The target is a protein adenylyltransferase, or one domain of it. The binder, a nanobody, sits on a mostly helical site that mixes charged and hydrophobic side chains.

Target sequence: MDALALLRQATPELKKRFGVAKIGLFGSYVRGEERPDSDVDVLVLFREEETFDNYMDCKFYLEDLFGRKVDLVMEGAIKKRLRPYIISEVVYA

Starting nanobody: QLQLVESGGGLVQAGGSMRLSCAASRNVEYYLVGWHRQAPGKQRELVAKILLTVIGYADSVKGRFTISRDNTKNTVYLQMNSLKVEDTAVYYCAARNSKLNEEYWGQGTQVTVSS

Predicted starting complex, target first:
Amino acid sequence: MDALALLRQATPELKKRFGVAKIGLFGSYVRGEERPDSDVDVLVLFREEETFDNYMDCKFYLEDLFGRKVDLVMEGAIKKRLRPYIISEVVYA
Amino acid sequence: QLQLVESGGGLVQAGGSMRLSCAASRNVEYYLVGWHRQAPGKQRELVAKILLTVIGYADSVKGRFTISRDNTKNTVYLQMNSLKVEDTAVYYCAARNSKLNEEYWGQGTQVTVSS
């Protein structure tokens, strides 16, 4: 699965339907270390304050798209000690 | 309940073309619709998928197979070109919507590619 290519194809729909401002991949899928059952780590920034429904709808859409569990992380929710590692490796769609 | 019925399979010579249809009993625009195949003694594999405007293919069929959708007929197609003996399998249509916790499968259609 080319997760980045799929995410880039999906970006217009993500922006239109889910209020996404920016979205990218990090973790094992960016480092080329993913296993067949690896979760897809996705970093997202929403244009406005997200609701639980908006977050969950985006997560479900991406899970269908990737056929994998998605660990959908909002940029503002990154733990402080992890931020440099995530930001340095993230590949934006 | 959503019903999926595949059609269009049959016997074709290597190098030939064939189009499969997956007719849905209602609109599947917001479902991840996939074509899967299972050759004898092999695991079932996804070969093509469509979700809204996003399309994906297995490496083994890229450039040869094309998935498309006609929402007016609630039908998803798989155009298969440059067929190889290795493409011989039962082809299944599946539709999944994780938000609704729904997954449906058709009964399958046999595709046989002769040399």

All structures and outcomes here are computed predictions, not laboratory measurements. Numbering is sequential along each chain, with no antibody scheme. Each trial makes replacements in the reference, the best nanobody so far.

## Trial 1

In CDR3, binder R96 forms a salt bridge with target D64 and hydrogen-bonds to its backbone, while binder N97 only grazes it. After R96Y/N97Y, how well does the nanobody bind?

Probably far less well. No reliable pose emerges. Losing the charge pair is a plausible cause, though either replacement could contribute.

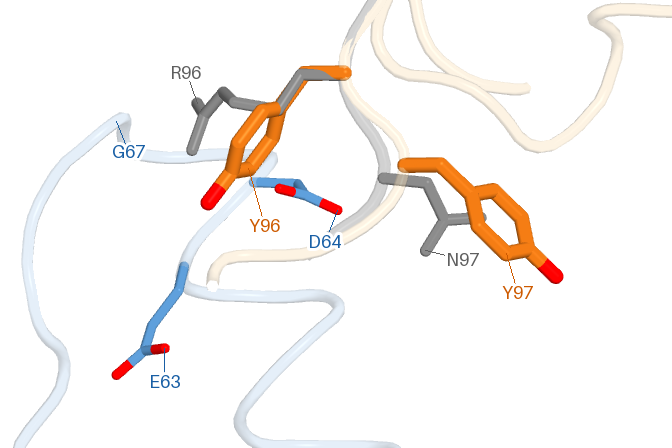
R96Y/N97Y overlaid on the earlier pose, with old side chains gray, new ones orange, and target E63, D64 and G67 blue. In every panel, a dashed line is a polar contact in that particular model; the text follows the consensus of the predictions, so the two can differ.

## Trial 2

Binder L51 rests against target Y61, D64 and L65, binder L52 against E13 and Y61, and binder K99 against D57 and F60. Is L51M/L52H/K99F likely to strengthen binding?

No, it probably weakens it greatly. The nanobody cannot be placed with confidence, perhaps because leucine packing and lysine's salt bridge to D57 are disturbed together.

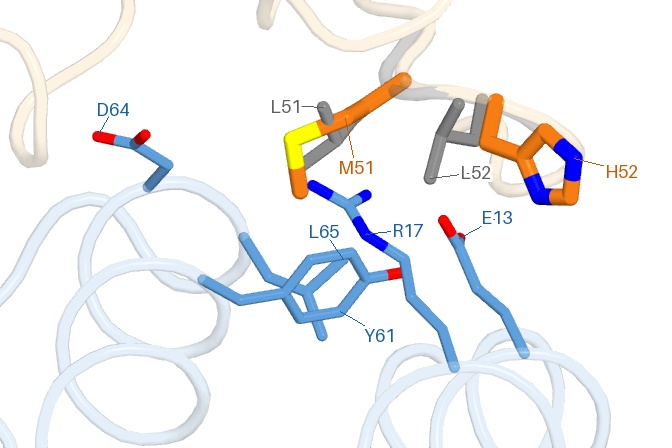
L51M/L52H near target E13, R17, Y61, D64 and L65.

## Trial 3

Binder L32 and R96 both meet target D64, and binder V54 nestles among target Q9, A10 and L65. Does L32Y/V54N/R96T raise, lower or preserve binding?

It sharply lowers predicted binding and leaves the pose uncertain. A polar amide in a hydrophobic niche and a missing positive charge could both hurt.

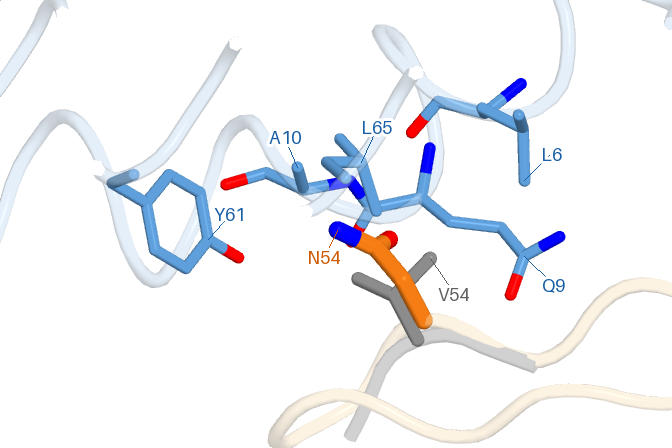
V54N overlaid on the earlier pose, near target Q9, A10 and L65.

## Trial 4

The backbone of binder I55 hydrogen-bonds to target Q9, and binder K99 pairs with target D57 beside F60. Is I55M/K99R harmful or helpful to the complex?

Harmful, by prediction, so the starting design remains the reference. Both replacements are conservative, and no dependable pose is available to explain the loss.

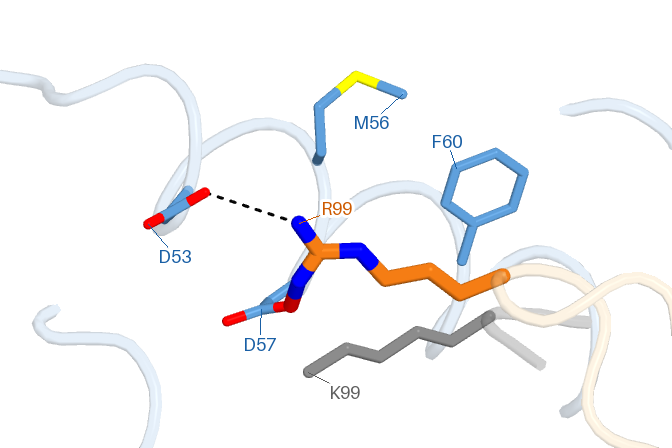
K99R near target D53, M56, D57 and F60.

## Trial 5

In CDR2, binder L52 lies against target E13 and Y61. After L52D, how well does the nanobody bind?

Probably better, and this becomes the reference. D52 forms a salt bridge with target R17 and a hydrogen bond with Y61, which apparently outweigh repulsion from nearby E13. Binder S98 also gains contact with target F60, while binder Y30 and L51 lose their packing against R17 and D64, respectively.

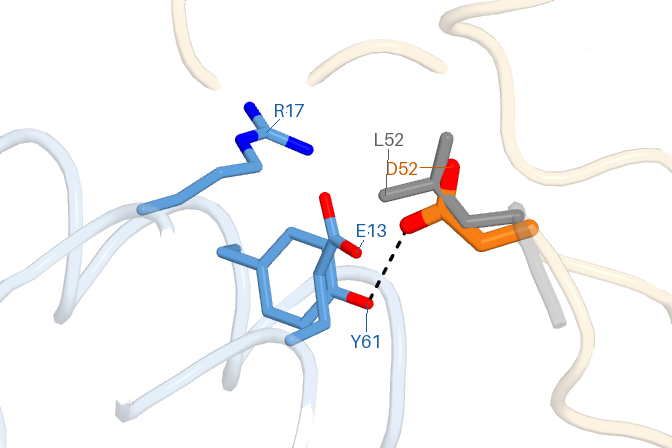
L52D among target E13, R17 and Y61.

## Trial 6

Binder L32, in CDR1, leans on target D64, while binder I55 holds target Q9 through its backbone. Is L32Q/I55T likely to strengthen binding?

Yes, likely, and both are kept. Q32 adds a hydrogen bond to the D64 backbone, a possible source of the gain, and T55 retains the Q9 bond. Binder K49 now bonds to the backbone of target F66, and binder L51 regains D64, although binder R96 loses its bond to the D64 backbone.

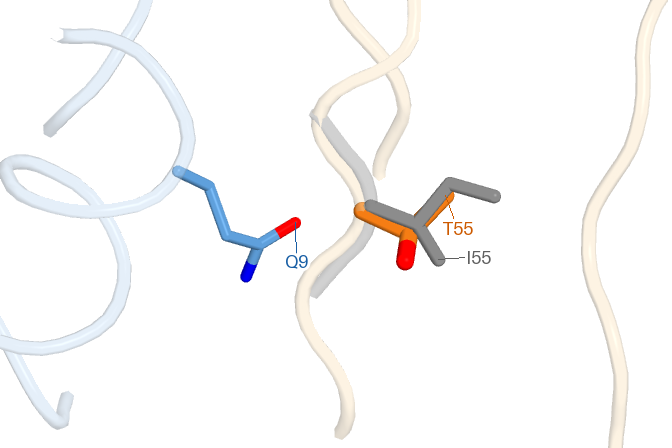
I55T beside target Q9.

## Trial 7

Binder V54 fits against target Q9, A10 and L65; binder S98 touches target F60 and hydrogen-bonds to D64. Does V54Q/S98L raise, lower or preserve binding?

It is predicted to lower binding greatly, with no trustworthy pose. Glutamine may be too long and polar for valine's niche, and leucine lacks serine's hydrogen-bonding hydroxyl.

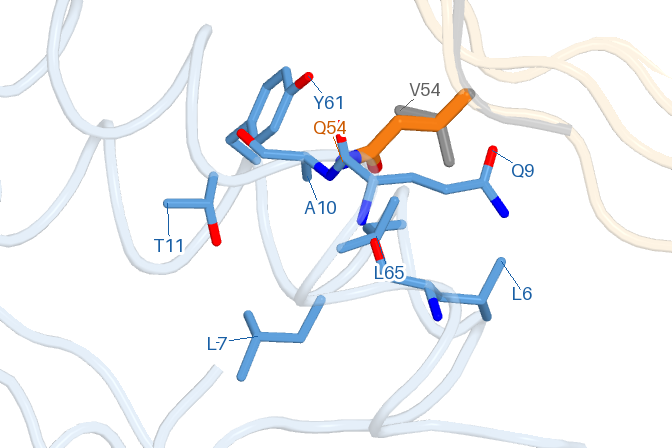
V54Q overlaid on the earlier pose, near target L6, Q9, A10 and L65.

## Trial 8

Binder K49 touches target L6 and bonds to the backbone of L65 and F66. Binder Y30 has no stable contact, and T53 just brushes target Q9. Is Y30R/K49I/T53V harmful or helpful?

Helpful, by prediction, and all three enter the reference. I49 settles against target M1 and L6, while R30 and V53 gain no contacts. Hydrophobic packing may explain the improvement, but K49I is not tested alone.

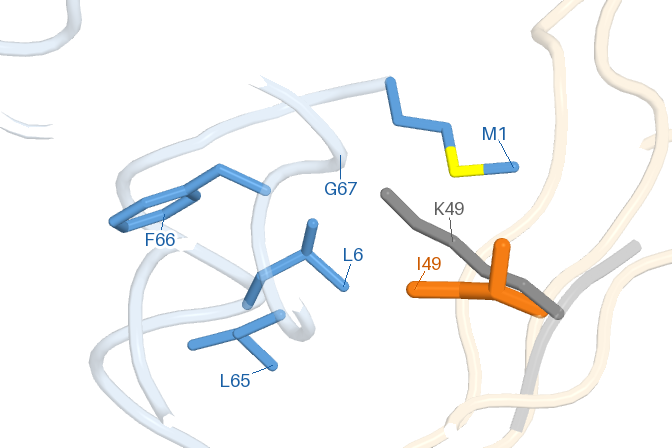
K49I near target M1, L6, L65 and F66.

## Trial 9

Binder I49 covers target M1 and L6, binder D52 engages R17 and Y61, and binder N97 skims D64. After I49K/D52G/N97S, how well does the nanobody bind?

Probably less well. K49 recovers its bond to the L65 backbone but leaves M1, G52 holds nothing steadily, and S97 stays peripheral. Binder L46 also loses M1, and binder Q32 its bond to D64. The cost may be spread across these losses.

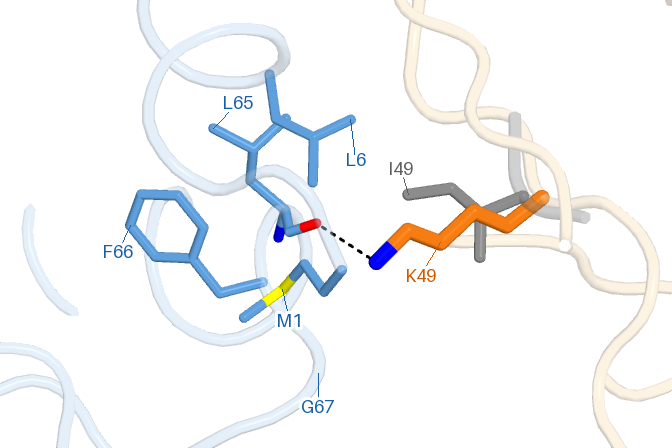
I49K near target M1, L6, L65 and F66.

## Trial 10

Binder R96 pairs with target D64 and rests on G67. Is R96W likely to strengthen binding?

No, it probably weakens it severely, and no reliable pose remains. This lone replacement shows that the position matters, presumably because a bulky, neutral ring cannot take over arginine's salt bridge.

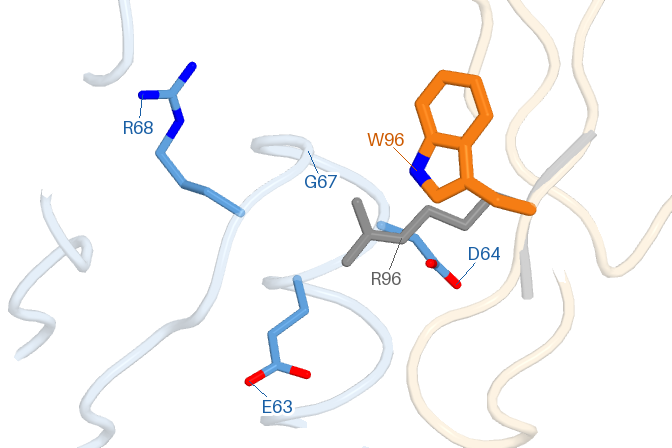
R96W overlaid on the earlier pose, near target E63, D64, G67 and R68.

## Trial 11

Binder G56 lightly touches target M1 and L6, and binder Y57 grazes M1. Does G56W/Y57F raise, lower or preserve binding?

It lowers predicted binding steeply. W56 reaches L6, but F57 has no stable partner, binder L46 loses M1, and binder I49 loses both M1 and L6. Tryptophan may crowd out the existing packing.

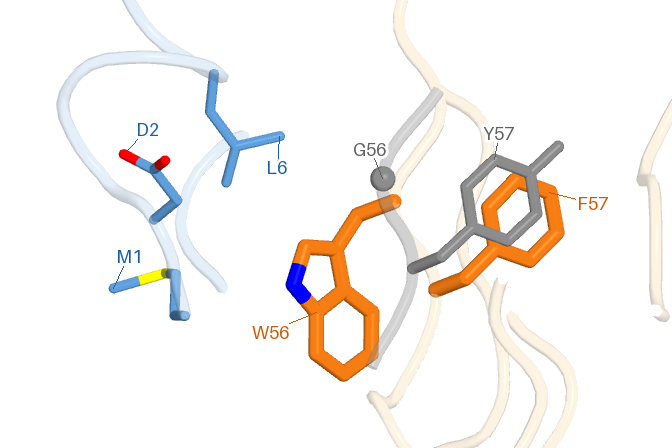
G56W/Y57F near target M1, D2 and L6.

## Trial 12

Binder A58 scarcely reaches target M1. Binder S98 touches target F60 and bonds to D64 through both backbone and side chain. Is A58R/S98Y harmful or helpful?

Very harmful, by prediction. R58 finds no steady contact, while Y98 keeps the backbone bond and lies against target E63, D64 and R68. The pose shifts, costing binder R96 its salt bridge and binder K99 its packing against target D57. The large ring plausibly displaces CDR3.

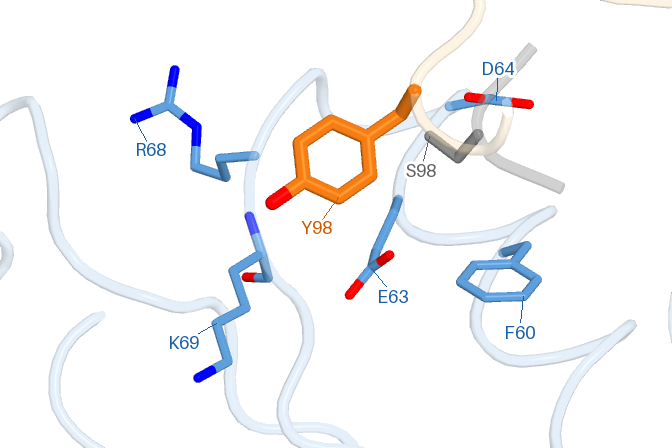
S98Y near target F60, E63, D64 and R68.

## Trial 13

Binder D52 bonds to target R17 and Y61, while binder A58 sits at the margin near target M1. After D52Q/A58L, how well does the nanobody bind?

Probably less well. Q52 makes no lasting contact and L58 remains marginal, which suggests that losing the negative charge facing R17 is the main cost.

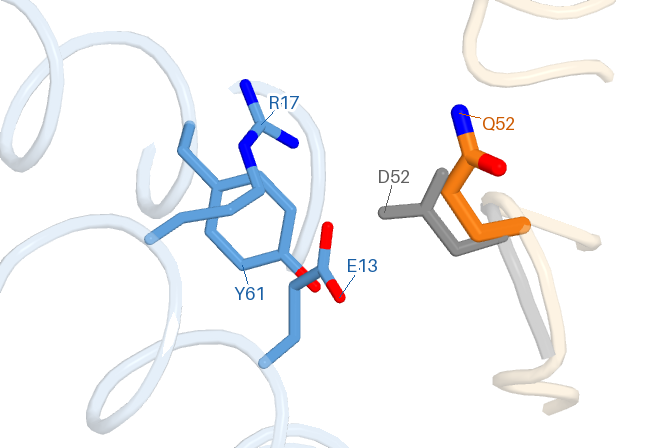
D52Q near target E13, R17 and Y61.

## Trial 14

Binder T55 bonds to target Q9 through its backbone, and binder A58 hardly meets target M1. Is T55Q/A58L likely to strengthen binding?

No, it is probably neutral, and the reference stays. Q55 keeps the backbone bond, which needs no particular side chain, and L58 still only brushes M1. Tolerance of A58L here points further toward D52Q as the problem in trial 13.

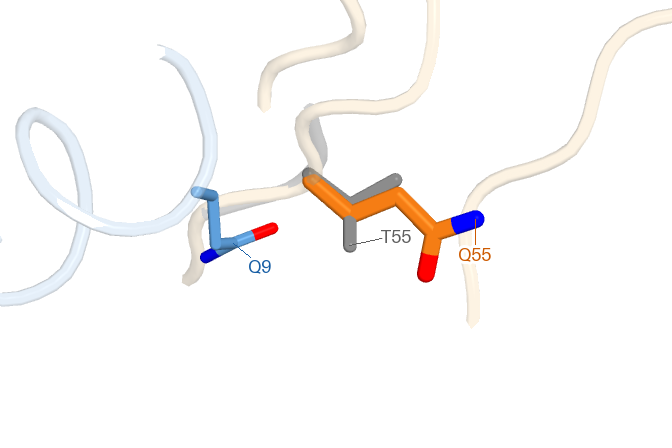
T55Q beside target Q9.

## Trial 15

Binder V54 sits among target L6, Q9, A10 and L65, and binder R96 contacts target D64 and G67. Does V54Y/R96N raise, lower or preserve binding?

It is expected to lower binding greatly, and the pose is unresolved. Tyrosine may overfill the niche, while asparagine cannot form a salt bridge.

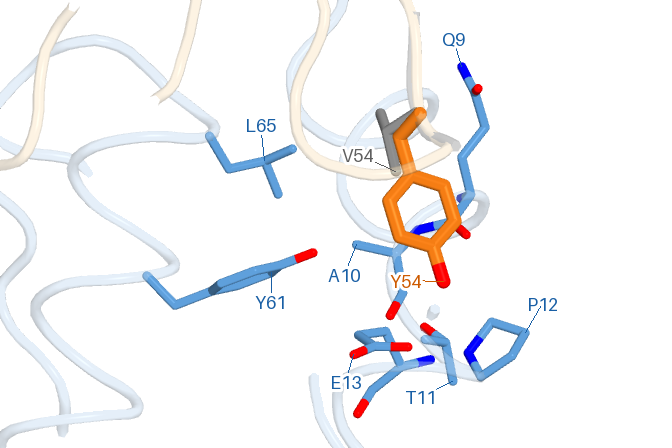
V54Y overlaid on the earlier pose, near target Q9, A10, Y61 and L65.

## Trial 16

Binder N101 and E103, in CDR3, make no stable contact with the target. Is N101R/E103Y harmful or helpful?

Helpful, by prediction, and both are kept. Neither new side chain touches the target steadily, so the contacts do not explain the gain.

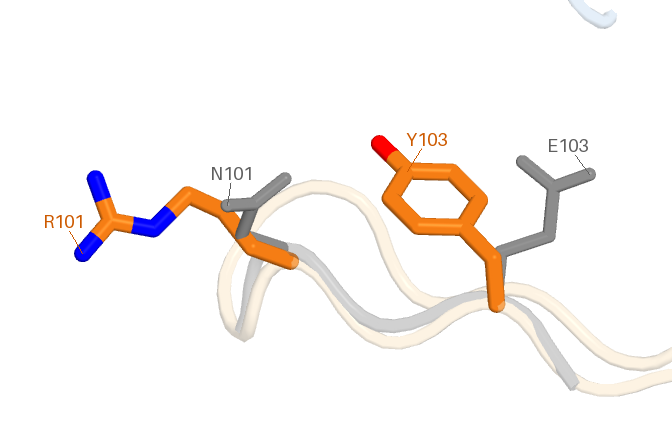
N101R/E103Y, with no target residue close enough to draw.

## What the predictions favor

The best design comes from trial 16 and carries Y30R/L32Q/K49I/L52D/T53V/I55T/N101R/E103Y. It is predicted to be far better than the start, with a confidently modelled interface.

Final nanobody: QLQLVESGGGLVQAGGSMRLSCAASRNVERYQVGWHRQAPGKQRELVAIILDVVTGYADSVKGRFTISRDNTKNTVYLQMNSLKVEDTAVYYCAARNSKLREYYWGQGTQVTVSS

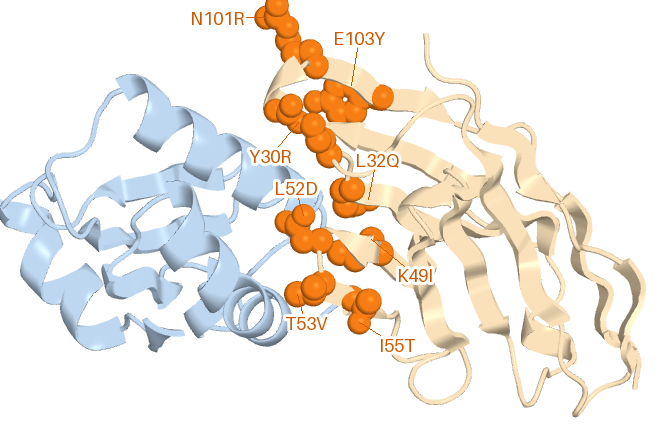
The final complex, with the target pale blue, the binder pale orange, and side chains changed from the start as orange spheres.

The predictions favor surrounding target D64 with polar partners: arginine at binder position 96, a small serine at 98, and glutamine at 32. They also favor aspartate at 52, facing target R17 and Y61, and keeping lysine at 99, beside target D57 and F60.

Aliphatic side chains suit the rest: binder L46 and I49 at the target's N-terminal end, and binder L51 and a compact V54 around target L65. Binder position 55 uses its backbone and accepts several side chains.

The predictions argue against removing the charge at binder position 52 or 96. Polar or large residues at 54 and bulky ones at 56 or 98 also look unfavorable, though each is tested only alongside other replacements.